The target is the sulfurtransferase TusB, from unclassified Gammaproteobacteria.

Target sequence: MTLHIITRSDTQSQSIHHCLSFIGENDILLFIEDGTYCILNNALSKQMHDKNIQCYYLQADLVARGLTTTNNTKVVDYRAFVTLTENHHPSQTWG

Starting nanobody, numbered sequentially along the chain: QVQLVESGGGLVQAGDSLTLSCAASGRTSRITLVGWFRQHPGKEREFVASISLLLDETYYADSVKGRFTISRDDVKNMVYLQMNSLKPEDTAVYYCAADIYRLYTRRAENYDYWGQGTQVTVSS

Here is the predicted structure of the unmutated complex.
Amino acid sequence: MTLHIITRSDTQSQSIHHCLSFIGENDILLFIEDGTYCILNNALSKQMHDKNIQCYYLQADLVARGLTTTNNTKVVDYRAFVTLTENHHPSQTWG
Amino acid sequence: QVQLVESGGGLVQAGDSLTLSCAASGRTSRITLVGWFRQHPGKEREFVASISLLLDETYYADSVKGRFTISRDDVKNMVYLQMNSLKPEDTAVYYCAADIYRLYTRRAENYDYWGQGTQVTVSS
């Protein structure tokens, strides 16, 4: 079970697409930094939903970029981020 | 590690209320998700309710929505299931379960830590 951390947008890098090809059913996807811009890509959101992937966005990075969320968006604070990274052996950063 | 102990089960009549408690000990700061499951005689465990401790969100099975409430006390490391308007079909062994990886799941096989279970019997 792996925590996958996405740090780059879908327009900056192919890393989200490579991650989605690798990601397992029980893995968790976390968007931080410029990775939070992926929230704007509806096709990507549909792909993650269709695969039943649990995906989350770091609140501070959304706020810093002026990104708005919907009721269906799962947002974590810094405390939750620290807990997730401490608990996952392995975690992978895609950047 | 994480240890869980359920309490508060018993025999009640239809329409009564009952509160189940789940006491967590050990490395409780690592817990991300707590769920309640129940097992009817001869059946597999089914999802009842869960609380995502990192999202601060609650989730309920359709059969209990509006009647049951899951809550937590982080100071005491307790999670509660308040069961109102109990029906005979709520009769089951109720289990508390915890996960340290996920923020949400309804699948019992995804929870690594389990309590011993507490019997709830609702007579008509």

All structures and binding outcomes here are computed predictions rather than measurements.

Problem: Does Tyr101Glu, in the nanobody's CDR3, sacrifice predicted binding strength?

Solution: Yes, predicted strength is sacrificed. Tyr101 rests against the target's Met1, Asn87 and His88, with a backbone hydrogen bond to His88. The glutamate variant has no reliable pose, suggesting that a shorter, acidic side chain suits this patch poorly. The starting nanobody remains the working design.

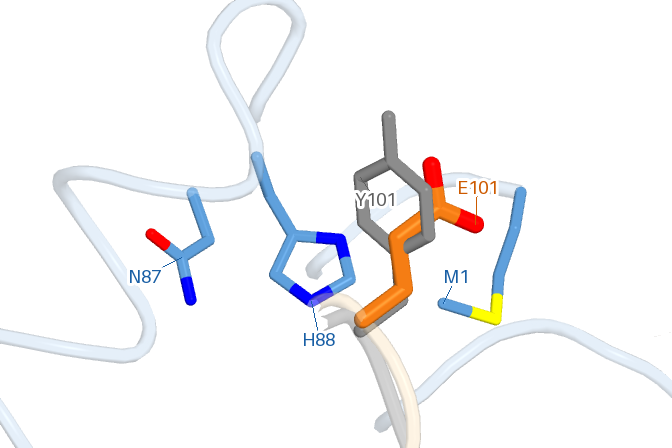
Tyr101Glu beside Met1, Asn87 and His88, with the old side chain gray, the new one orange and target residues blue. Here and below, any dashes link polar atoms that lie close in one sampled model; a bond that most other predictions lack is treated as absent in the text.

Problem: How does the design with Leu55Ile in CDR2, plus Tyr101Arg and Tyr104Glu in CDR3, compare with the working design in predicted affinity?

Solution: It is predicted to outperform it, and all three substitutions are carried forward. Ile55 lies against the target's Tyr56, as leucine did. Arg101 gives up the target's Asn87 but keeps Met1 and the backbone bond to His88. Glu104 leans on the target's Gln54, where tyrosine made a backbone hydrogen bond. No single substitution can take the credit.

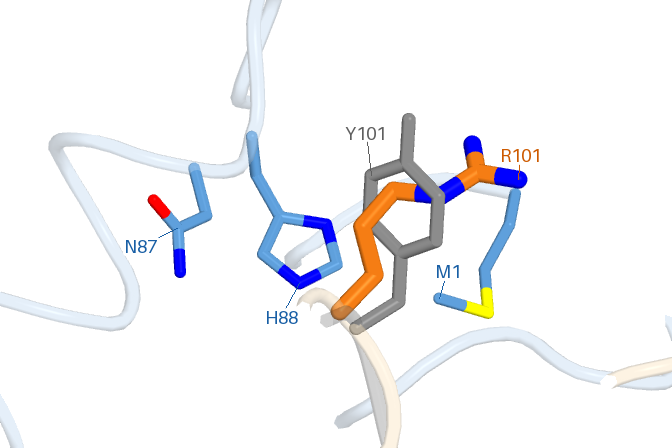
Tyr101Arg with the target's Met1, Asn87 and His88.

Problem: Verdict on Arg30Ser in CDR1 with Leu103Gly in CDR3?

Solution: Strongly detrimental, as modelled. Arg30 hydrogen-bonds to the target's Asn87 through both backbone and side chain, while Leu103 nestles against the target's Tyr56 and Leu84. The variant finds no dependable placement. Serine has little reach and glycine offers no side chain to bury, so either could be responsible.

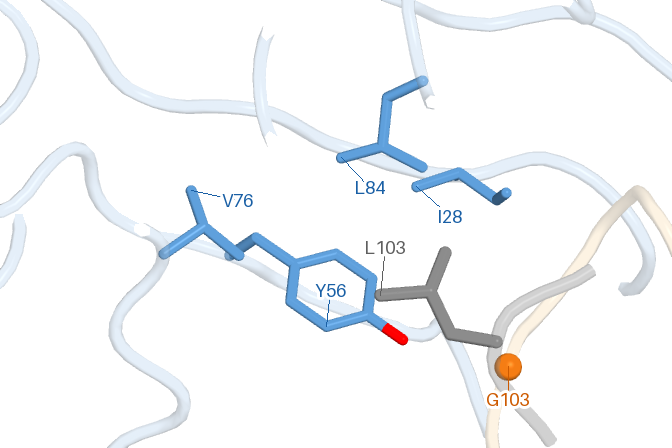
Leu103Gly with the target's Ile28, Tyr56, Val76 and Leu84.

Problem: What does Ile100Val, in CDR3, do to the predicted strength of the complex?

Solution: Nothing notable is predicted, and Ile100 stays. Both residues bond to the target's Asn87 through the backbone, which probably explains why trimming the side chain matters little. Elsewhere, the binder's Ile55 loses contact with the target's Tyr56 at no evident cost.

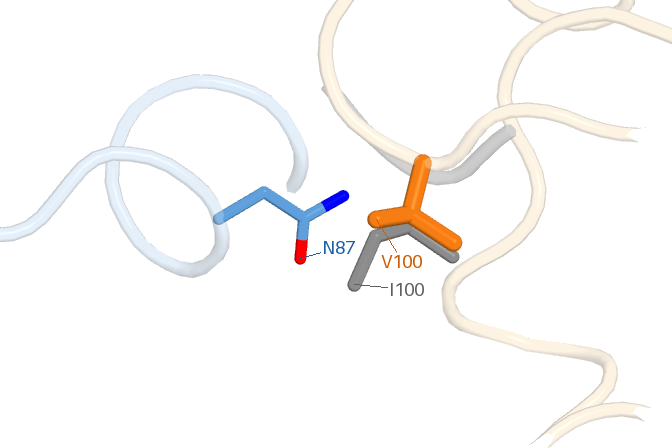
Ile100Val beside the target's Asn87.

Problem: Do Ile55Tyr and Glu104Gln sacrifice predicted binding strength?

Solution: Yes, the predicted loss is large. Ile55 sits against the target's Tyr56 and Glu104 against its Gln54, but the variant's binding mode is uncertain. The tyrosine ring may be too bulky, or the lost negative charge may matter; this design cannot separate the two.

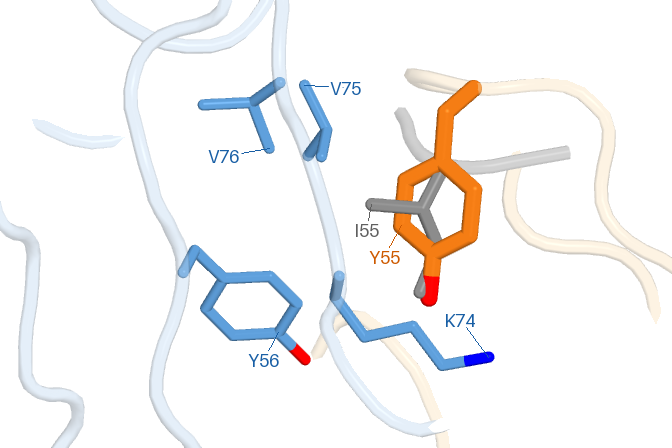
Ile55Tyr with the target's Tyr56, Lys74, Val75 and Val76.

Problem: How does the design with Leu33Ile in CDR1 and Leu54Met in CDR2 compare with the working design in predicted affinity?

Solution: It comes out ahead in the prediction and becomes the working design. Neither residue at 33 touches the target consistently. Met54 keeps leucine's contacts with the target's helical Ala80 and Thr83 but drops Leu84. Meanwhile the binder's Glu104 settles against the target's Tyr56, and the binder's Tyr59 loses a hydrogen bond to the target's Lys74. These mixed changes do not clearly explain the gain.

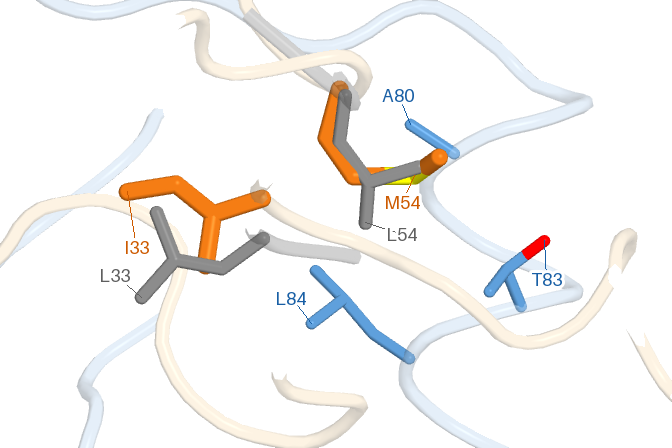
Leu54Met and Leu33Ile with the target's Ala80, Thr83 and Leu84.

Problem: Verdict on Glu104Thr?

Solution: Detrimental, by prediction. In the working design, Glu104 now makes a backbone hydrogen bond to the target's Gln54, both touches and hydrogen-bonds to Tyr56, and forms a salt bridge with Lys74. Threonine only grazes Gln54. Short and uncharged, it apparently cannot replace a carboxylate that reaches both the tyrosine and the lysine.

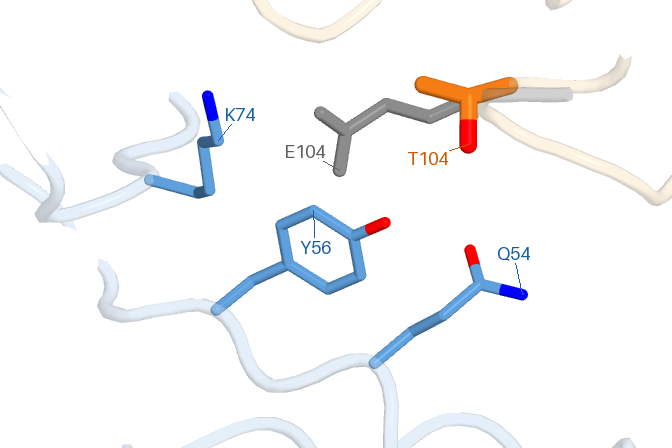
Glu104Thr with the target's Gln54, Tyr56 and Lys74.

Problem: What does Arg102Leu, in CDR3, do to the predicted strength of the complex?

Solution: It greatly weakens the modelled complex. Arg102 lies against the target's Met1, and with leucine no trustworthy pose emerges. That modest contact does not explain so large a loss, though arginine's length or charge may be needed.

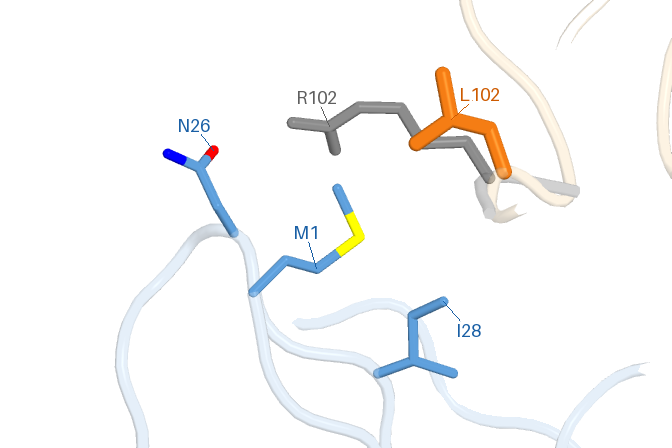
Arg102Leu laid onto the earlier design's pose, with the target's Met1, Asn26 and Ile28.

Problem: Do Ser29Val in CDR1 and Leu103Thr sacrifice predicted binding strength?

Solution: Yes, much of the predicted strength goes. Position 29 only brushes the target's Thr83, before and after. Thr103 trades leucine's nonpolar contacts with the target's Tyr56 and Leu84 for hydrogen bonds to Gln54 and Tyr56. The binder's Arg101 and Glu104 also stop resting on the target's Met1 and Tyr56, respectively, although Met54 regains Leu84. The likeliest reading is that polar bonds at 103 cannot replace hydrophobic burial.

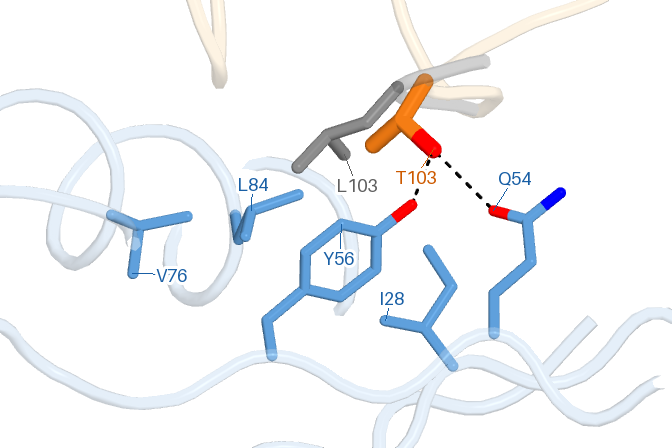
Leu103Thr with the target's Ile28, Gln54, Tyr56, Val76 and Leu84.

Problem: How does the design with Met54Ile, Arg101Ala and Glu104Leu compare with the working design in predicted affinity?

Solution: It is expected to fall far short. The original residues engage the target's Ala80 and Thr83, its Met1 and His88, and its Gln54, Tyr56 and Lys74, respectively. The variant cannot be placed with confidence. Alanine removes most of a side chain and leucine cannot form a salt bridge, but the blame cannot be divided.

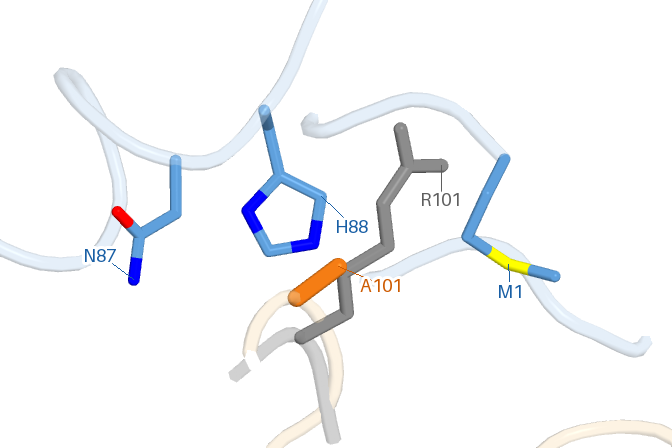
Arg101Ala with the target's Met1, Asn87 and His88.

Problem: Verdict on Arg30Ser, Ile100Lys and Arg101Lys together?

Solution: Predicted to be detrimental. Lys100 keeps the backbone bond to the target's Asn87, and Lys101 keeps arginine's contacts with Met1 and His88. Ser30 retains its backbone bond to Asn87 but loses the side-chain bond and close packing there. That makes position 30 a plausible, though unproven, cause.

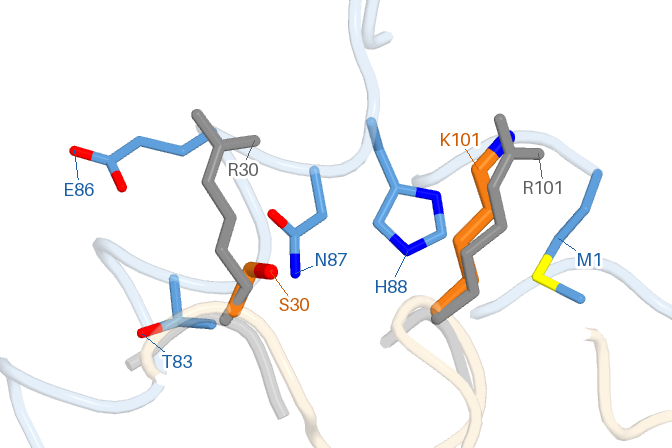
Arg101Lys and Arg30Ser with the target's Met1, Thr83, Glu86, Asn87 and His88.

Problem: What does Arg101His do to the predicted strength of the complex?

Solution: It leaves predicted strength about the same, and Arg101 stays. Histidine preserves the contacts with the target's Met1 and His88, including the backbone bond, and adds a hydrogen bond to the backbone of Asn87. Since histidine is usually neutral, a full positive charge seems unnecessary here.

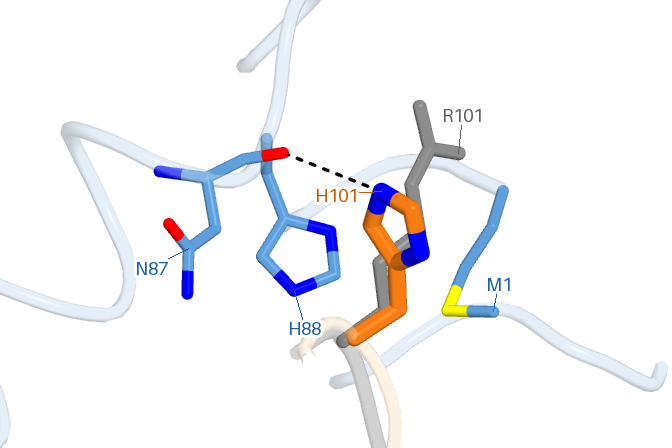
Arg101His with the target's Met1, Asn87 and His88.

Problem: Do Met54Leu, Arg101Phe and Glu104Tyr sacrifice predicted binding strength?

Solution: Yes, predicted strength drops sharply. Leu54 adds the target's Leu84 to its Ala80 and Thr83 contacts. Phe101 touches the target's Met1, Asn87 and His88 but lacks the backbone bond to His88. Tyr104 keeps only the backbone bond to the target's Gln54, giving up Tyr56 and Lys74. The lost polar interactions probably outweigh the added packing.

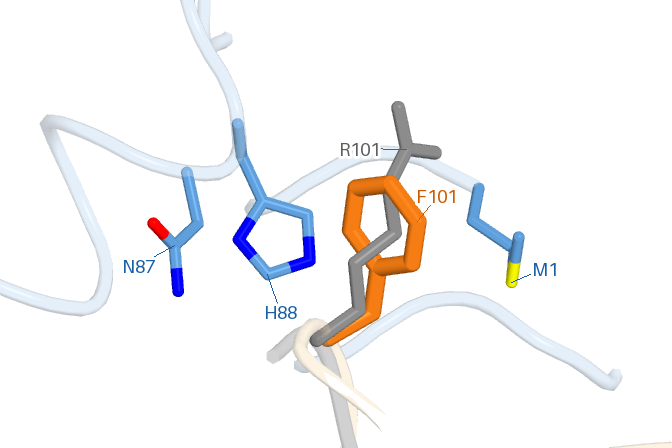
Arg101Phe with the target's Met1, Asn87 and His88.

Problem: How does the design with Arg30Lys, Arg101Leu and Arg102Asn compare with the working design in predicted affinity?

Solution: Its predicted affinity is far lower. The arginines hold the target's Asn87, His88 and Met1, and without them no convincing pose is found. Lysine keeps the charge but not arginine's broad hydrogen-bonding group, while the other two replacements lose charge and length. Any of them could contribute.

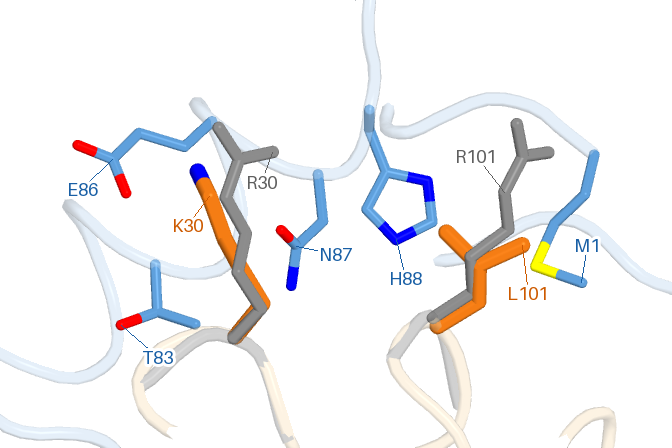
Arg101Leu and Arg30Lys laid onto the earlier design's pose, with the target's Met1, Thr83, Glu86, Asn87 and His88.

Problem: Verdict on Tyr59Trp in CDR2 with Arg101Ile and Leu103Phe?

Solution: Very detrimental in the prediction. Tyr59 only skims the target's Lys74, whereas Arg101 engages Met1 and His88, and Leu103 fits against Tyr56 and Leu84. The variant's placement is unresolved. Phenylalanine may crowd the site at 103, though the other substitutions could also be at fault.

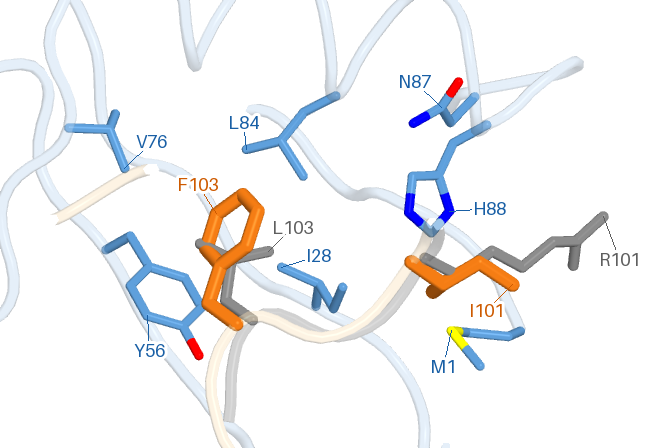
Leu103Phe and Arg101Ile laid onto the earlier design's pose, with the target's Met1, Ile28, Tyr56, Val76, Leu84, Asn87 and His88.

Problem: What do Arg30Tyr and Arg102Leu do to the predicted strength of the complex?

Solution: They are predicted to weaken it greatly. Arg30 grips the target's Asn87 and Arg102 touches its Met1, but the variant yields no reliable pose. Arg102Leu does similar damage alone, so little can be concluded about tyrosine at 30.

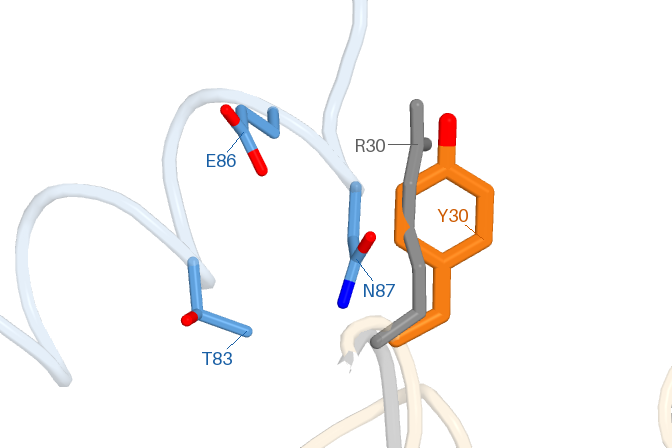
Arg30Tyr laid onto the earlier design's pose, with the target's Thr83, Glu86 and Asn87.

Problem: Does Leu103Ile sacrifice predicted binding strength?

Solution: No, predicted strength improves greatly, and this becomes the working design. Isoleucine keeps leucine's contacts with the target's Tyr56 and Leu84 and also reaches Ile28, while the binder's Met54 gains Leu84. The two isomers are similarly hydrophobic, so shape is the likely reason. Threonine also branches near the backbone, which suggests that branching helps only with enough nonpolar bulk.

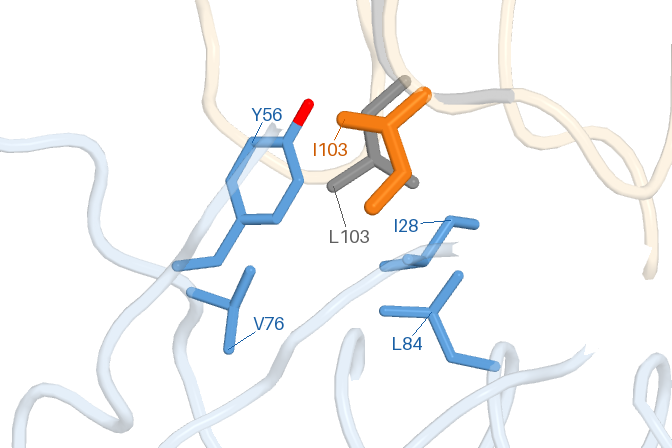
Leu103Ile with the target's Ile28, Tyr56, Val76 and Leu84.

Problem: How does the design with Met54Leu, Ile55Leu and Arg101Tyr compare with the working design in predicted affinity?

Solution: It is predicted to fall far short. Met54 covers the target's Ala80, Thr83 and Leu84, and Ile55 meets its Tyr56. Arg101 touches the target's Met1 and His88, now hydrogen-bonding to both. The variant has no dependable pose, although all three replacements restore starting residues. Their effect seems to depend on the surrounding sequence.

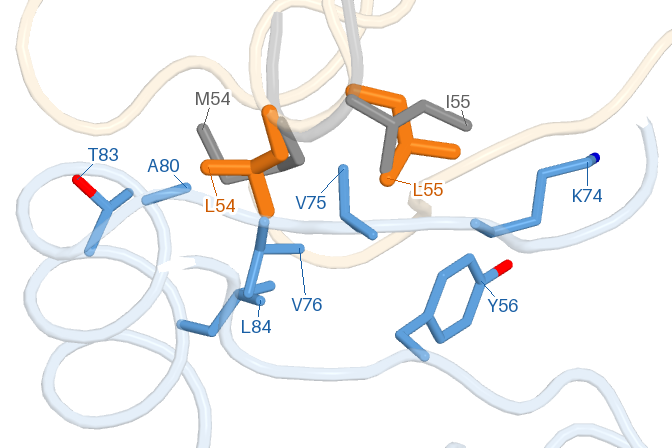
Met54Leu and Ile55Leu laid onto the earlier design's pose, with the target's Tyr56, Lys74, Val75, Val76, Ala80, Thr83 and Leu84.

The best design overall carries Leu33Ile, Leu54Met, Leu55Ile, Tyr101Arg, Leu103Ile and Tyr104Glu. Its interface is confidently modelled, and it is predicted to bind far better than the starting nanobody.

Final sequence: QVQLVESGGGLVQAGDSLTLSCAASGRTSRITIVGWFRQHPGKEREFVASISLMIDETYYADSVKGRFTISRDDVKNMVYLQMNSLKPEDTAVYYCAADIRRIETRRAENYDYWGQGTQVTVSS

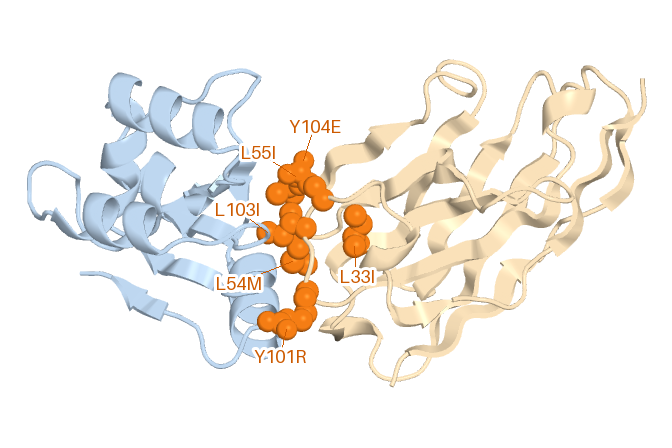
The final complex, with the target pale blue, the binder pale orange and side chains that differ from the start as orange spheres.

For this target, the predictions favor a hydrophobic center flanked by polar contacts. Isoleucine at binder position 103 best fits the target's Ile28, Tyr56 and Leu84, with the binder's Met54 and Ile55 covering the adjoining helix and Tyr56. On one flank, glutamates at binder positions 57 and 104 pair with the target's Lys74. On the other, the binder's Arg30 and the backbone of residue 100 hold the target's Asn87, arginine or histidine at 101 engages Met1 and His88, and Arg102 rests on Met1. Position 100 accepts isoleucine or valine.

The predictions most directly disfavor glutamate at 101, leucine at 102 and threonine at 104. With less certainty, because these changes come only in combinations, they also argue against replacing Arg30, against nonpolar residues at 101, and against tiny, polar or aromatic residues at 103.